# Minibinder variants against 3-aminobutyryl-CoA ammonia-lyase

The target was 3-aminobutyryl-CoA ammonia-lyase from Actinoplanes.

Target sequence: MITVTHRRYVPYAHAHYAGNLVDGAYSLGLFGDVATEICIRLDGDEGLFASYDDVQFKAPVRAGDVLEISGTVTKTGTRSRKIAFEVRVVCRGTGGSAAEVLPEPIVATTAVGTVVVPAKP

Starting binder sequence: SSDQMLDELFEKYKIMKRLLAKAKQGDKKARAELKVIAAELIPLAKELKAKLENEKATGETPFSEEDLKYIMNAVKNVLQESKAAEEWLKSN

In silico complex, binder last:
Amino acid sequence: MITVTHRRYVPYAHAHYAGNLVDGAYSLGLFGDVATEICIRLDGDEGLFASYDDVQFKAPVRAGDVLEISGTVTKTGTRSRKIAFEVRVVCRGTGGSAAEVLPEPIVATTAVGTVVVPAKP
Amino acid sequence: SSDQMLDELFEKYKIMKRLLAKAKQGDKKARAELKVIAAELIPLAKELKAKLENEKATGETPFSEEDLKYIMNAVKNVLQESKAAEEWLKSN
Repeated sequence: MITVTHRRYVPYAHAHYAGNLVDGAYSLGLFGDVATEICIRLDGDEGLFASYDDVQFKAPVRAGDVLEISGTVTKTGTRSRKIAFEVRVVCRGTGGSAAEVLPEPIVATTAVGTVVVPAKP
Repeated sequence: SSDQMLDELFEKYKIMKRLLAKAKQGDKKARAELKVIAAELIPLAKELKAKLENEKATGETPFSEEDLKYIMNAVKNVLQESKAAEEWLKSN
């Protein structure tokens, strides 16, 4: 079982809504990046993202957040890899210029997706 | 075989994605190559989709039932993205 984790600071350029909220699509793009690394490590190929089976937006992501984005392979077919994804907010602003490392990460977005991979050489 | 067609589709799709990115940055050579590869991908994706559907129906598929589901989704996505690339070329 393989887990890949990326870490990102969310640039303010991505703020689209009141409260510096970030579009849910931003998290899905980050999941795609994690899936690509998983496929490179397992299959020597970037893979082809086939579908999401589930996407849940549980809490907001804001510009200025520091995120951890994880993908874990939960099922392996001959030509497919099923991946469980999670975005967690690990750092967040508390007011003015102050910010903190959160005592517990906030799970903001989860998804399940599947990537198709080439035949083994 | 559908297995070989799938790998051909993967290779061409990844080339198309790189060309699209370069074309969006103003690369004229990449733009010309993008037009060609998108036009090749569309019939290949359609043919592969039809072949996979037939193999499923006759029970002659080389893929597991679960893999076939995801493969068919991926082929559909390649077709849609190839058509979107052609539309981008018309609009830009």

Every structure and binding effect described here was predicted by computation rather than measured.

## Helix 3 and the target's strands

Ile71Thr, placed in helix 3 of the starting binder, shifted predicted binding unfavorably. Ile71 had rested against the target's Val116, and with threonine the complex could not be modelled with confidence. A shorter, more polar side chain probably covered that valine less well. The starting design stayed in place as the best so far.

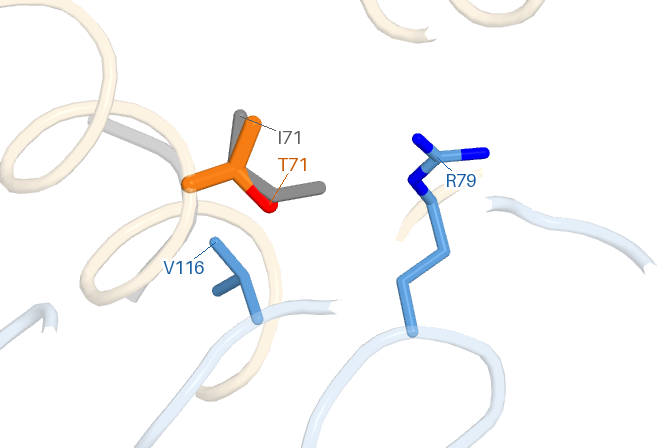
Ile71Thr near target Arg79 and Val116, with the old side chain in gray, the new one in orange and target residues in blue. The close-ups each come from a single predicted structure, whose polar contacts are dashed; the discussion ignores those that don't recur across predictions.

Within the same helix, Tyr70Arg sharply decreased predicted affinity and was dropped. The tyrosine had hydrogen-bonded to the target's Lys82 and lain against its Thr114, whereas the arginine variant had no reliable placement. A long, positive side chain may have been repelled by that lysine.

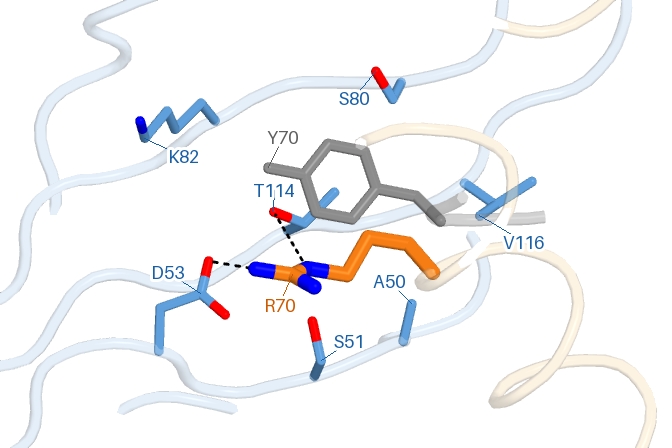
Tyr70Arg among target residues including Asp53, Lys82 and Thr114.

When the binder acquired Ile71Tyr, the modelled complex was much less stable, so isoleucine stayed. No dependable arrangement emerged to show what replaced the packing on target Val116. Together with the threonine result, this suggested a space suited to a medium-sized aliphatic side chain.

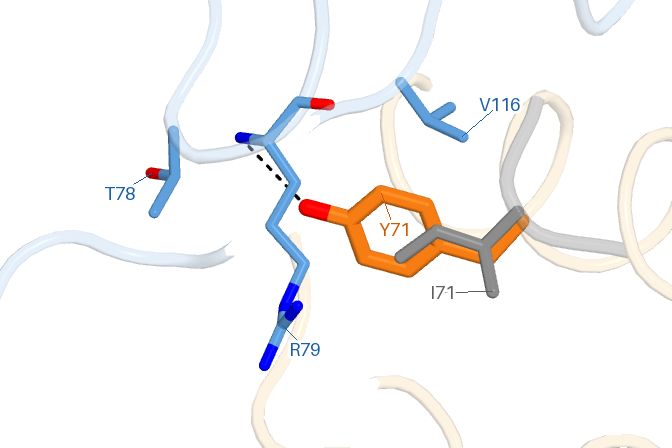
Ile71Tyr beside target Thr78, Arg79 and Val116.

Tyr70Ser was roughly affinity-neutral in the prediction and was not adopted. Serine gave up the hydrogen bond to target Lys82 and only grazed the target's Ala50, Ser80, Thr114 and Val116. The tyrosine's contacts apparently brought little net benefit.

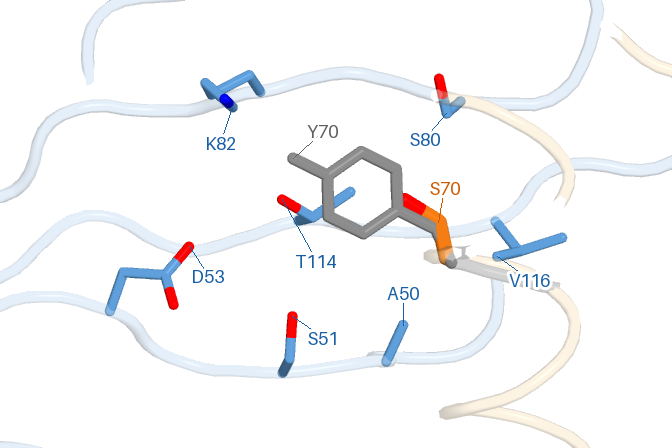
Tyr70Ser with target Ala50, Ser80, Lys82, Thr114 and Val116.

Introducing Glu66Thr into helix 3 weakened computed binding, and the mutation was set aside. Glu66 had formed salt bridges with the target's Lys75 and Lys82, which a neutral threonine could not do. The variant's binding geometry was uncertain, however, so the lost charge was only one possible cause.

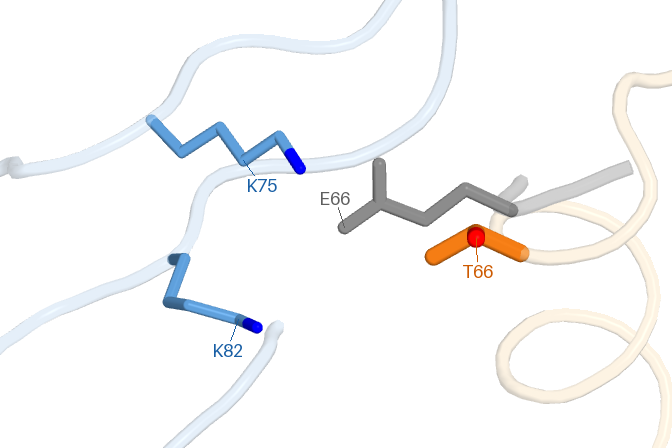
Glu66Thr opposite target Lys75 and Lys82.

## The target's Arg79 loop, and binder helix 2

In helix 1, Asp3Tyr decreased the binder's expected affinity and was not kept. Asp3 had made a salt bridge with Arg79, in a loop of the target, and the tyrosine variant could not be placed reliably. An uncharged ring was presumably a poorer partner for the arginine than a carboxylate.

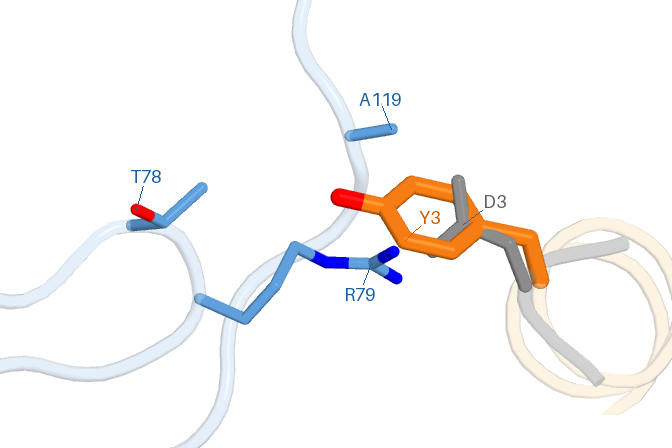
Asp3Tyr near target Thr78, Arg79 and Ala119.

With Asp67Asn in helix 3, the complex was predicted to be far less stable, and aspartate was retained. Asp67 had hydrogen-bonded to the backbone of target Thr78 and Arg79 and to target Ser80, while also leaning on Arg79. Asparagine gave no trustworthy complex despite its similar size. The loop probably favored a charged group with two oxygens able to accept hydrogen bonds, and an amide replaces one of them with a donor.

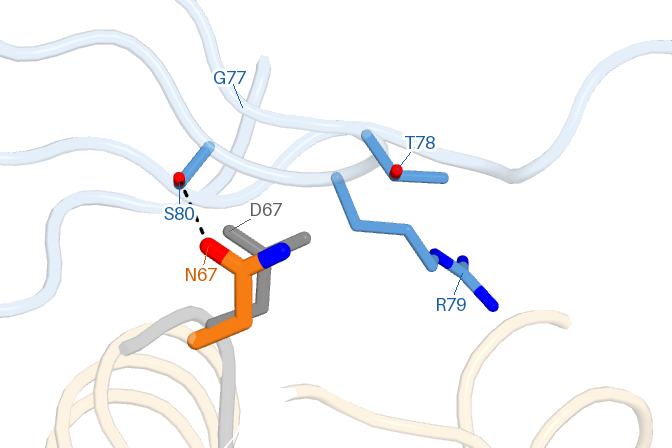
Asp67Asn at target Gly77, Thr78, Arg79 and Ser80.

Asn54His, in helix 2, was computed to be about neutral for affinity and was left out. Neither side chain made a lasting contact with the target. Elsewhere the binder's Ala74 lost its packing against target Val116, at no evident cost.

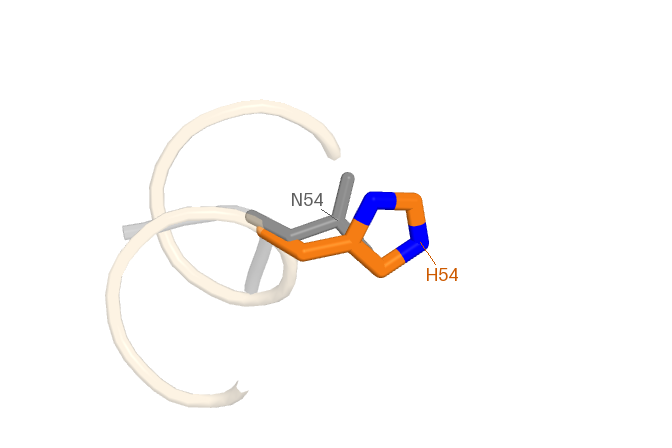
Asn54His, with no target residue close enough to be drawn.

## Helices 1 and 3 around target Arg79 and Val116

Phe10Met, placed in helix 1, shifted predicted binding strongly in the binder's favor, and this variant became the best design so far. Phe10 had packed against the target's Leu48, Val116, Val117 and Pro118. Methionine kept those contacts and also reached target Gly47. Its flexible, unbranched chain may have followed this hydrophobic patch more closely than a rigid ring could.

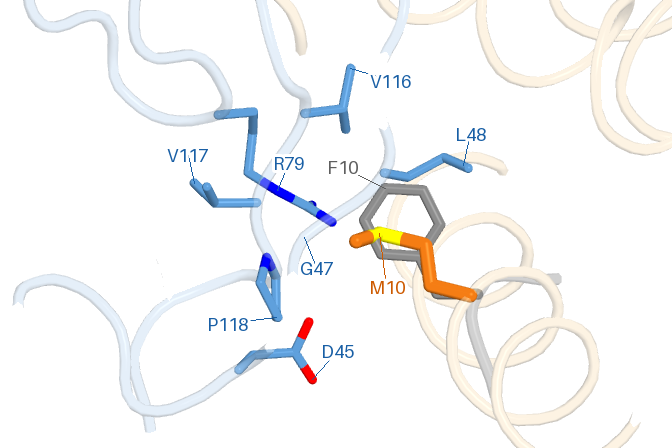
Phe10Met against target Gly47, Leu48, Val116, Val117 and Pro118.

Within that new design, Met10Glu greatly decreased modelled affinity, so methionine stayed. Glutamate still touched target Gly47 and Leu48 and hydrogen-bonded to the Gly47 backbone, but it lost Val116, Val117 and Pro118 and brought a negative charge close to the target's Asp45. The binder's Lys14 traded its salt bridge with Asp45 for a hydrogen bond to the Gly47 backbone, and its Asp7 lost a hydrogen bond to the backbone of target Ala119. Repulsion and lost hydrophobic packing likely outweighed the new bonds.

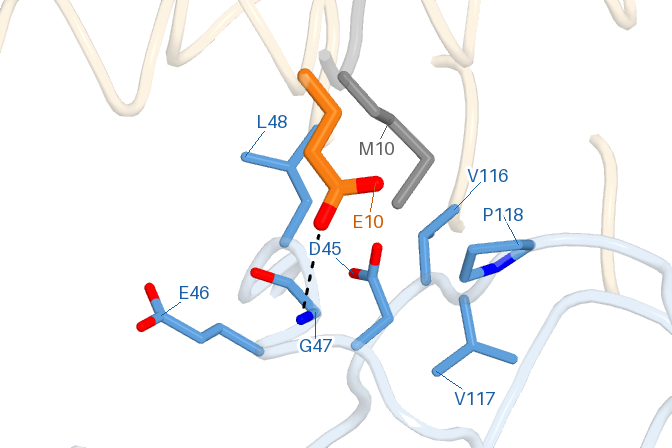
Met10Glu among target residues including Asp45, Gly47, Leu48 and Val116.

Once the binder carried Asp67Ala, the computed complex was much less stable, and the mutation was discarded. Alanine had no side-chain oxygens to replace the aspartate's hydrogen bonds to target Thr78, Arg79 and Ser80, and no convincing bound arrangement appeared. As with asparagine, the result pointed to a need for the carboxylate.

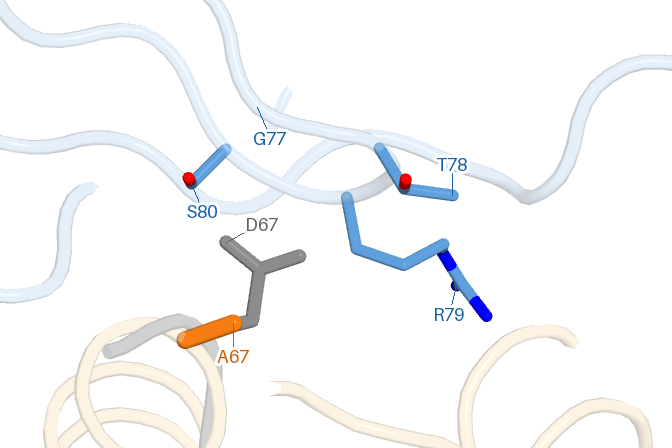
Asp67Ala beside target Gly77, Thr78, Arg79 and Ser80.

Tyr70Asn was predicted to be affinity-reducing and was not carried forward. In the Met10 design, Tyr70 hydrogen-bonded to both Asp53 and Lys82 of the target and packed against its Thr114. Asparagine kept only the Thr114 contact, perhaps leaving a polar amide partly buried without a partner.

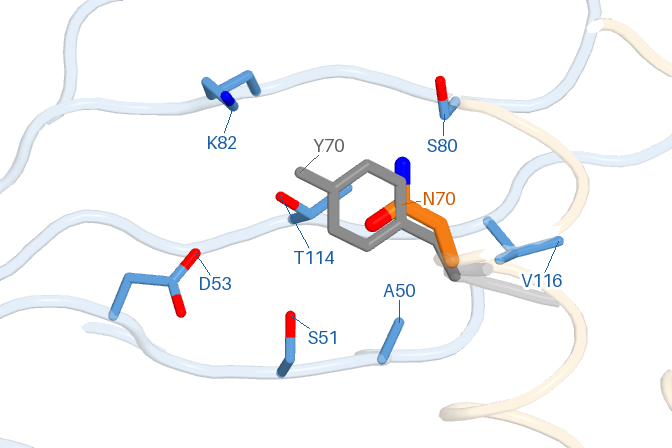
Tyr70Asn near target Asp53, Lys82 and Thr114.

Leu6Glu, placed in helix 1 of the best design so far, shifted expected binding very unfavorably, so leucine remained. Leu6 had lain against target Arg79. Although glutamate can pair with arginine, this variant could not be positioned with confidence. The site may have needed nonpolar cover, with the binder's Asp3 and Asp7 already supplying negative charge nearby.

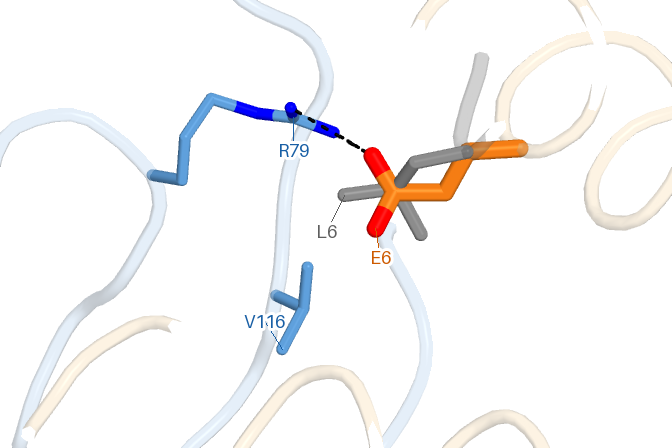
Leu6Glu next to target Arg79 and Val116.

In helix 3, Tyr70Ala increased predicted affinity and joined Met10 in the best design so far. Alanine gave up the hydrogen bonds to target Asp53 and Lys82 and only brushed the target's Ala50, Ser80, Thr114 and Val116. Elsewhere, binder Leu6 gained packing on Val116 and binder Asp67 gained a hydrogen bond to the Ser80 backbone, while Met10 lost touch with target Gly47.

A small residue that favors helices may have let its neighbors settle against the target. Size alone seemed insufficient, since serine had made the same light contacts without a gain. Serine is more polar and less favorable in a helix, though it had also been tried with Phe10 still present.

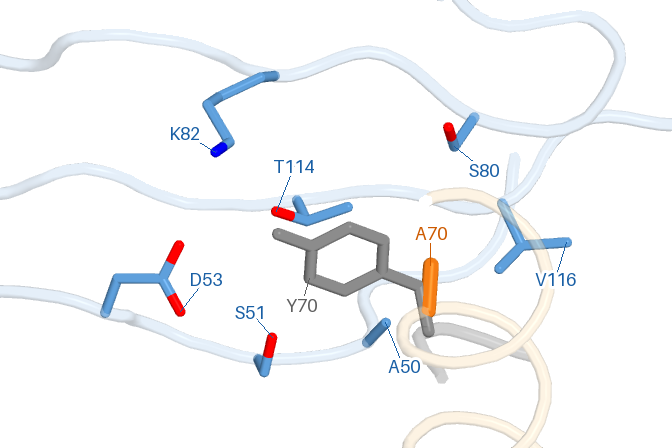
Tyr70Ala with target Ala50, Asp53, Ser80, Lys82, Thr114 and Val116.

## Further along helix 1, and position 66 in helix 3

With Glu11Arg in helix 1, the modelled complex was about as stable as before, and the mutation was not taken up. Neither residue held a steady contact with the target, which probably explained why reversing the charge mattered so little.

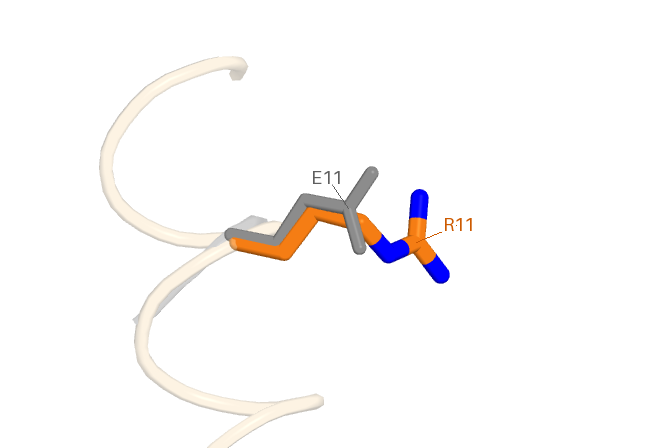
Glu11Arg, with no target residue near enough to appear.

Lys14Gly, also in helix 1, was close to neutral for computed affinity, and lysine was kept. Glycine lost the salt bridge to target Asp45 and made no persistent contact of its own. Binder Met10 regained target Gly47 and binder Asn77 gained a hydrogen bond to the backbone of target Phe49, while binder Asn73 lost its packing on target Ser51. Either the bridge was worth little or these adjustments offset its loss.

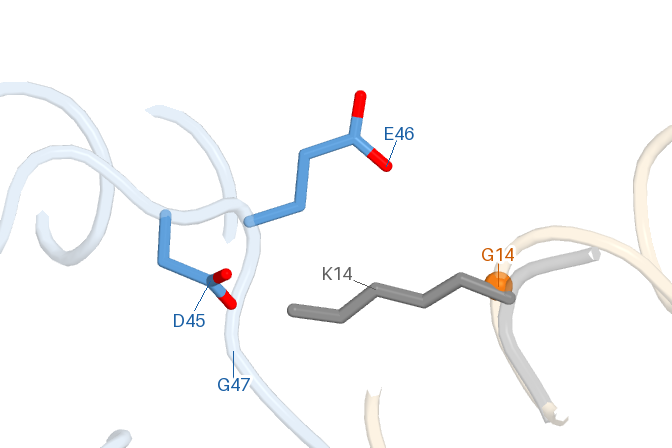
Lys14Gly near target Asp45, Glu46 and Gly47.

Glu66Pro, placed in the best design so far, left predicted binding about where it was and was not adopted. Proline made no steady target contact, giving up the salt bridges to target Lys75 and Lys82 and the packing on Lys75. Those bridges therefore looked dispensable, at least in this design. The contacts did not explain why threonine had fared worse in the starting binder.

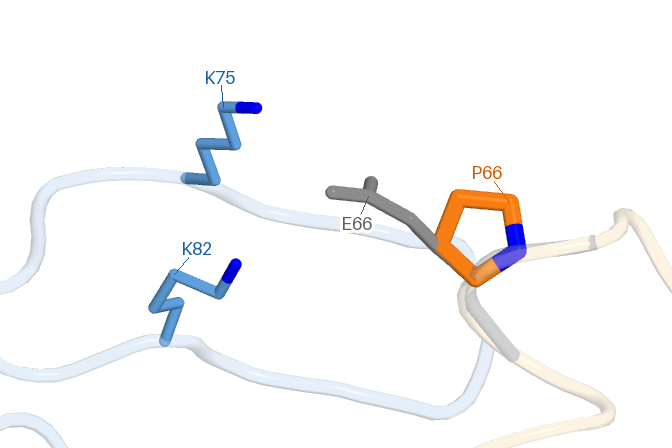
Glu66Pro opposite target Lys75 and Lys82.

Within helix 1, Tyr13Phe did not appreciably alter expected affinity, so tyrosine stayed. Both rings packed against target Leu48, and binder Met10 again picked up target Gly47. The tyrosine's hydroxyl appeared to add little.

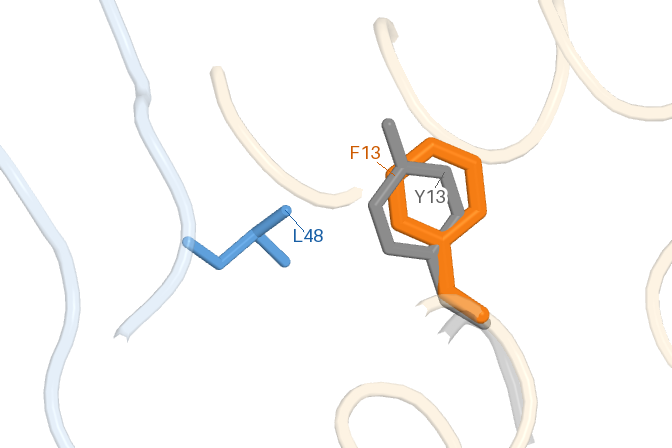
Tyr13Phe against target Leu48.

## The whole interface

The best design overall carried Phe10Met/Tyr70Ala. It was predicted to bind far better than the starting binder, and its interface was modelled with confidence.

Final binder sequence: SSDQMLDELMEKYKIMKRLLAKAKQGDKKARAELKVIAAELIPLAKELKAKLENEKATGETPFSEEDLKAIMNAVKNVLQESKAAEEWLKSN

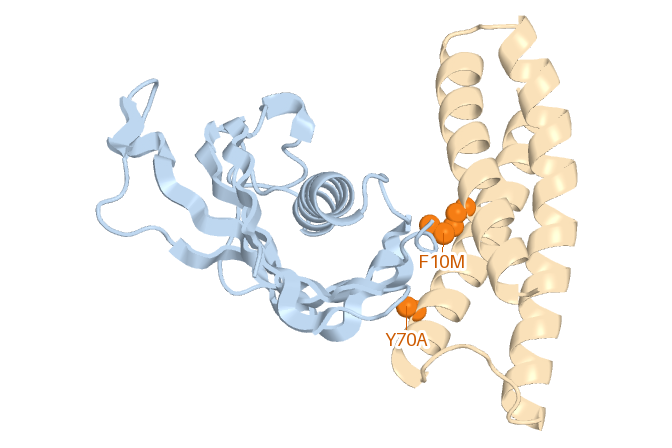
The whole final complex, with the target in pale blue, the binder in pale orange and the side chains changed by Phe10Met/Tyr70Ala as orange spheres.

The predictions favored a binder that covered the target's Leu48 and its Val116 to Pro118 stretch with well-fitted nonpolar side chains from helices 1 and 3. Among the residues tried, that meant methionine at binder position 10, isoleucine at 71, leucine at 6 and alanine at 70, with either tyrosine or phenylalanine at 13. The binder's Ala74 and Val78 also lay on this patch, but were not varied.

At the target's Arg79 loop, the predictions favored aspartate at binder position 67 for its hydrogen bonds and at position 3 for its salt bridge. Binder Asp7 also paired with Arg79, though its contribution was not tested. Positions 11 and 54 tolerated the mutations tried, and the salt bridges from 14 and 66 could each be lost without a clear penalty, although threonine at 66 was disfavored.

The changes to avoid, as predicted, were glutamate at the nonpolar positions 6 and 10, loss of the carboxylate at 3 or especially 67, a small polar or bulky aromatic residue at 71, and arginine or asparagine at 70.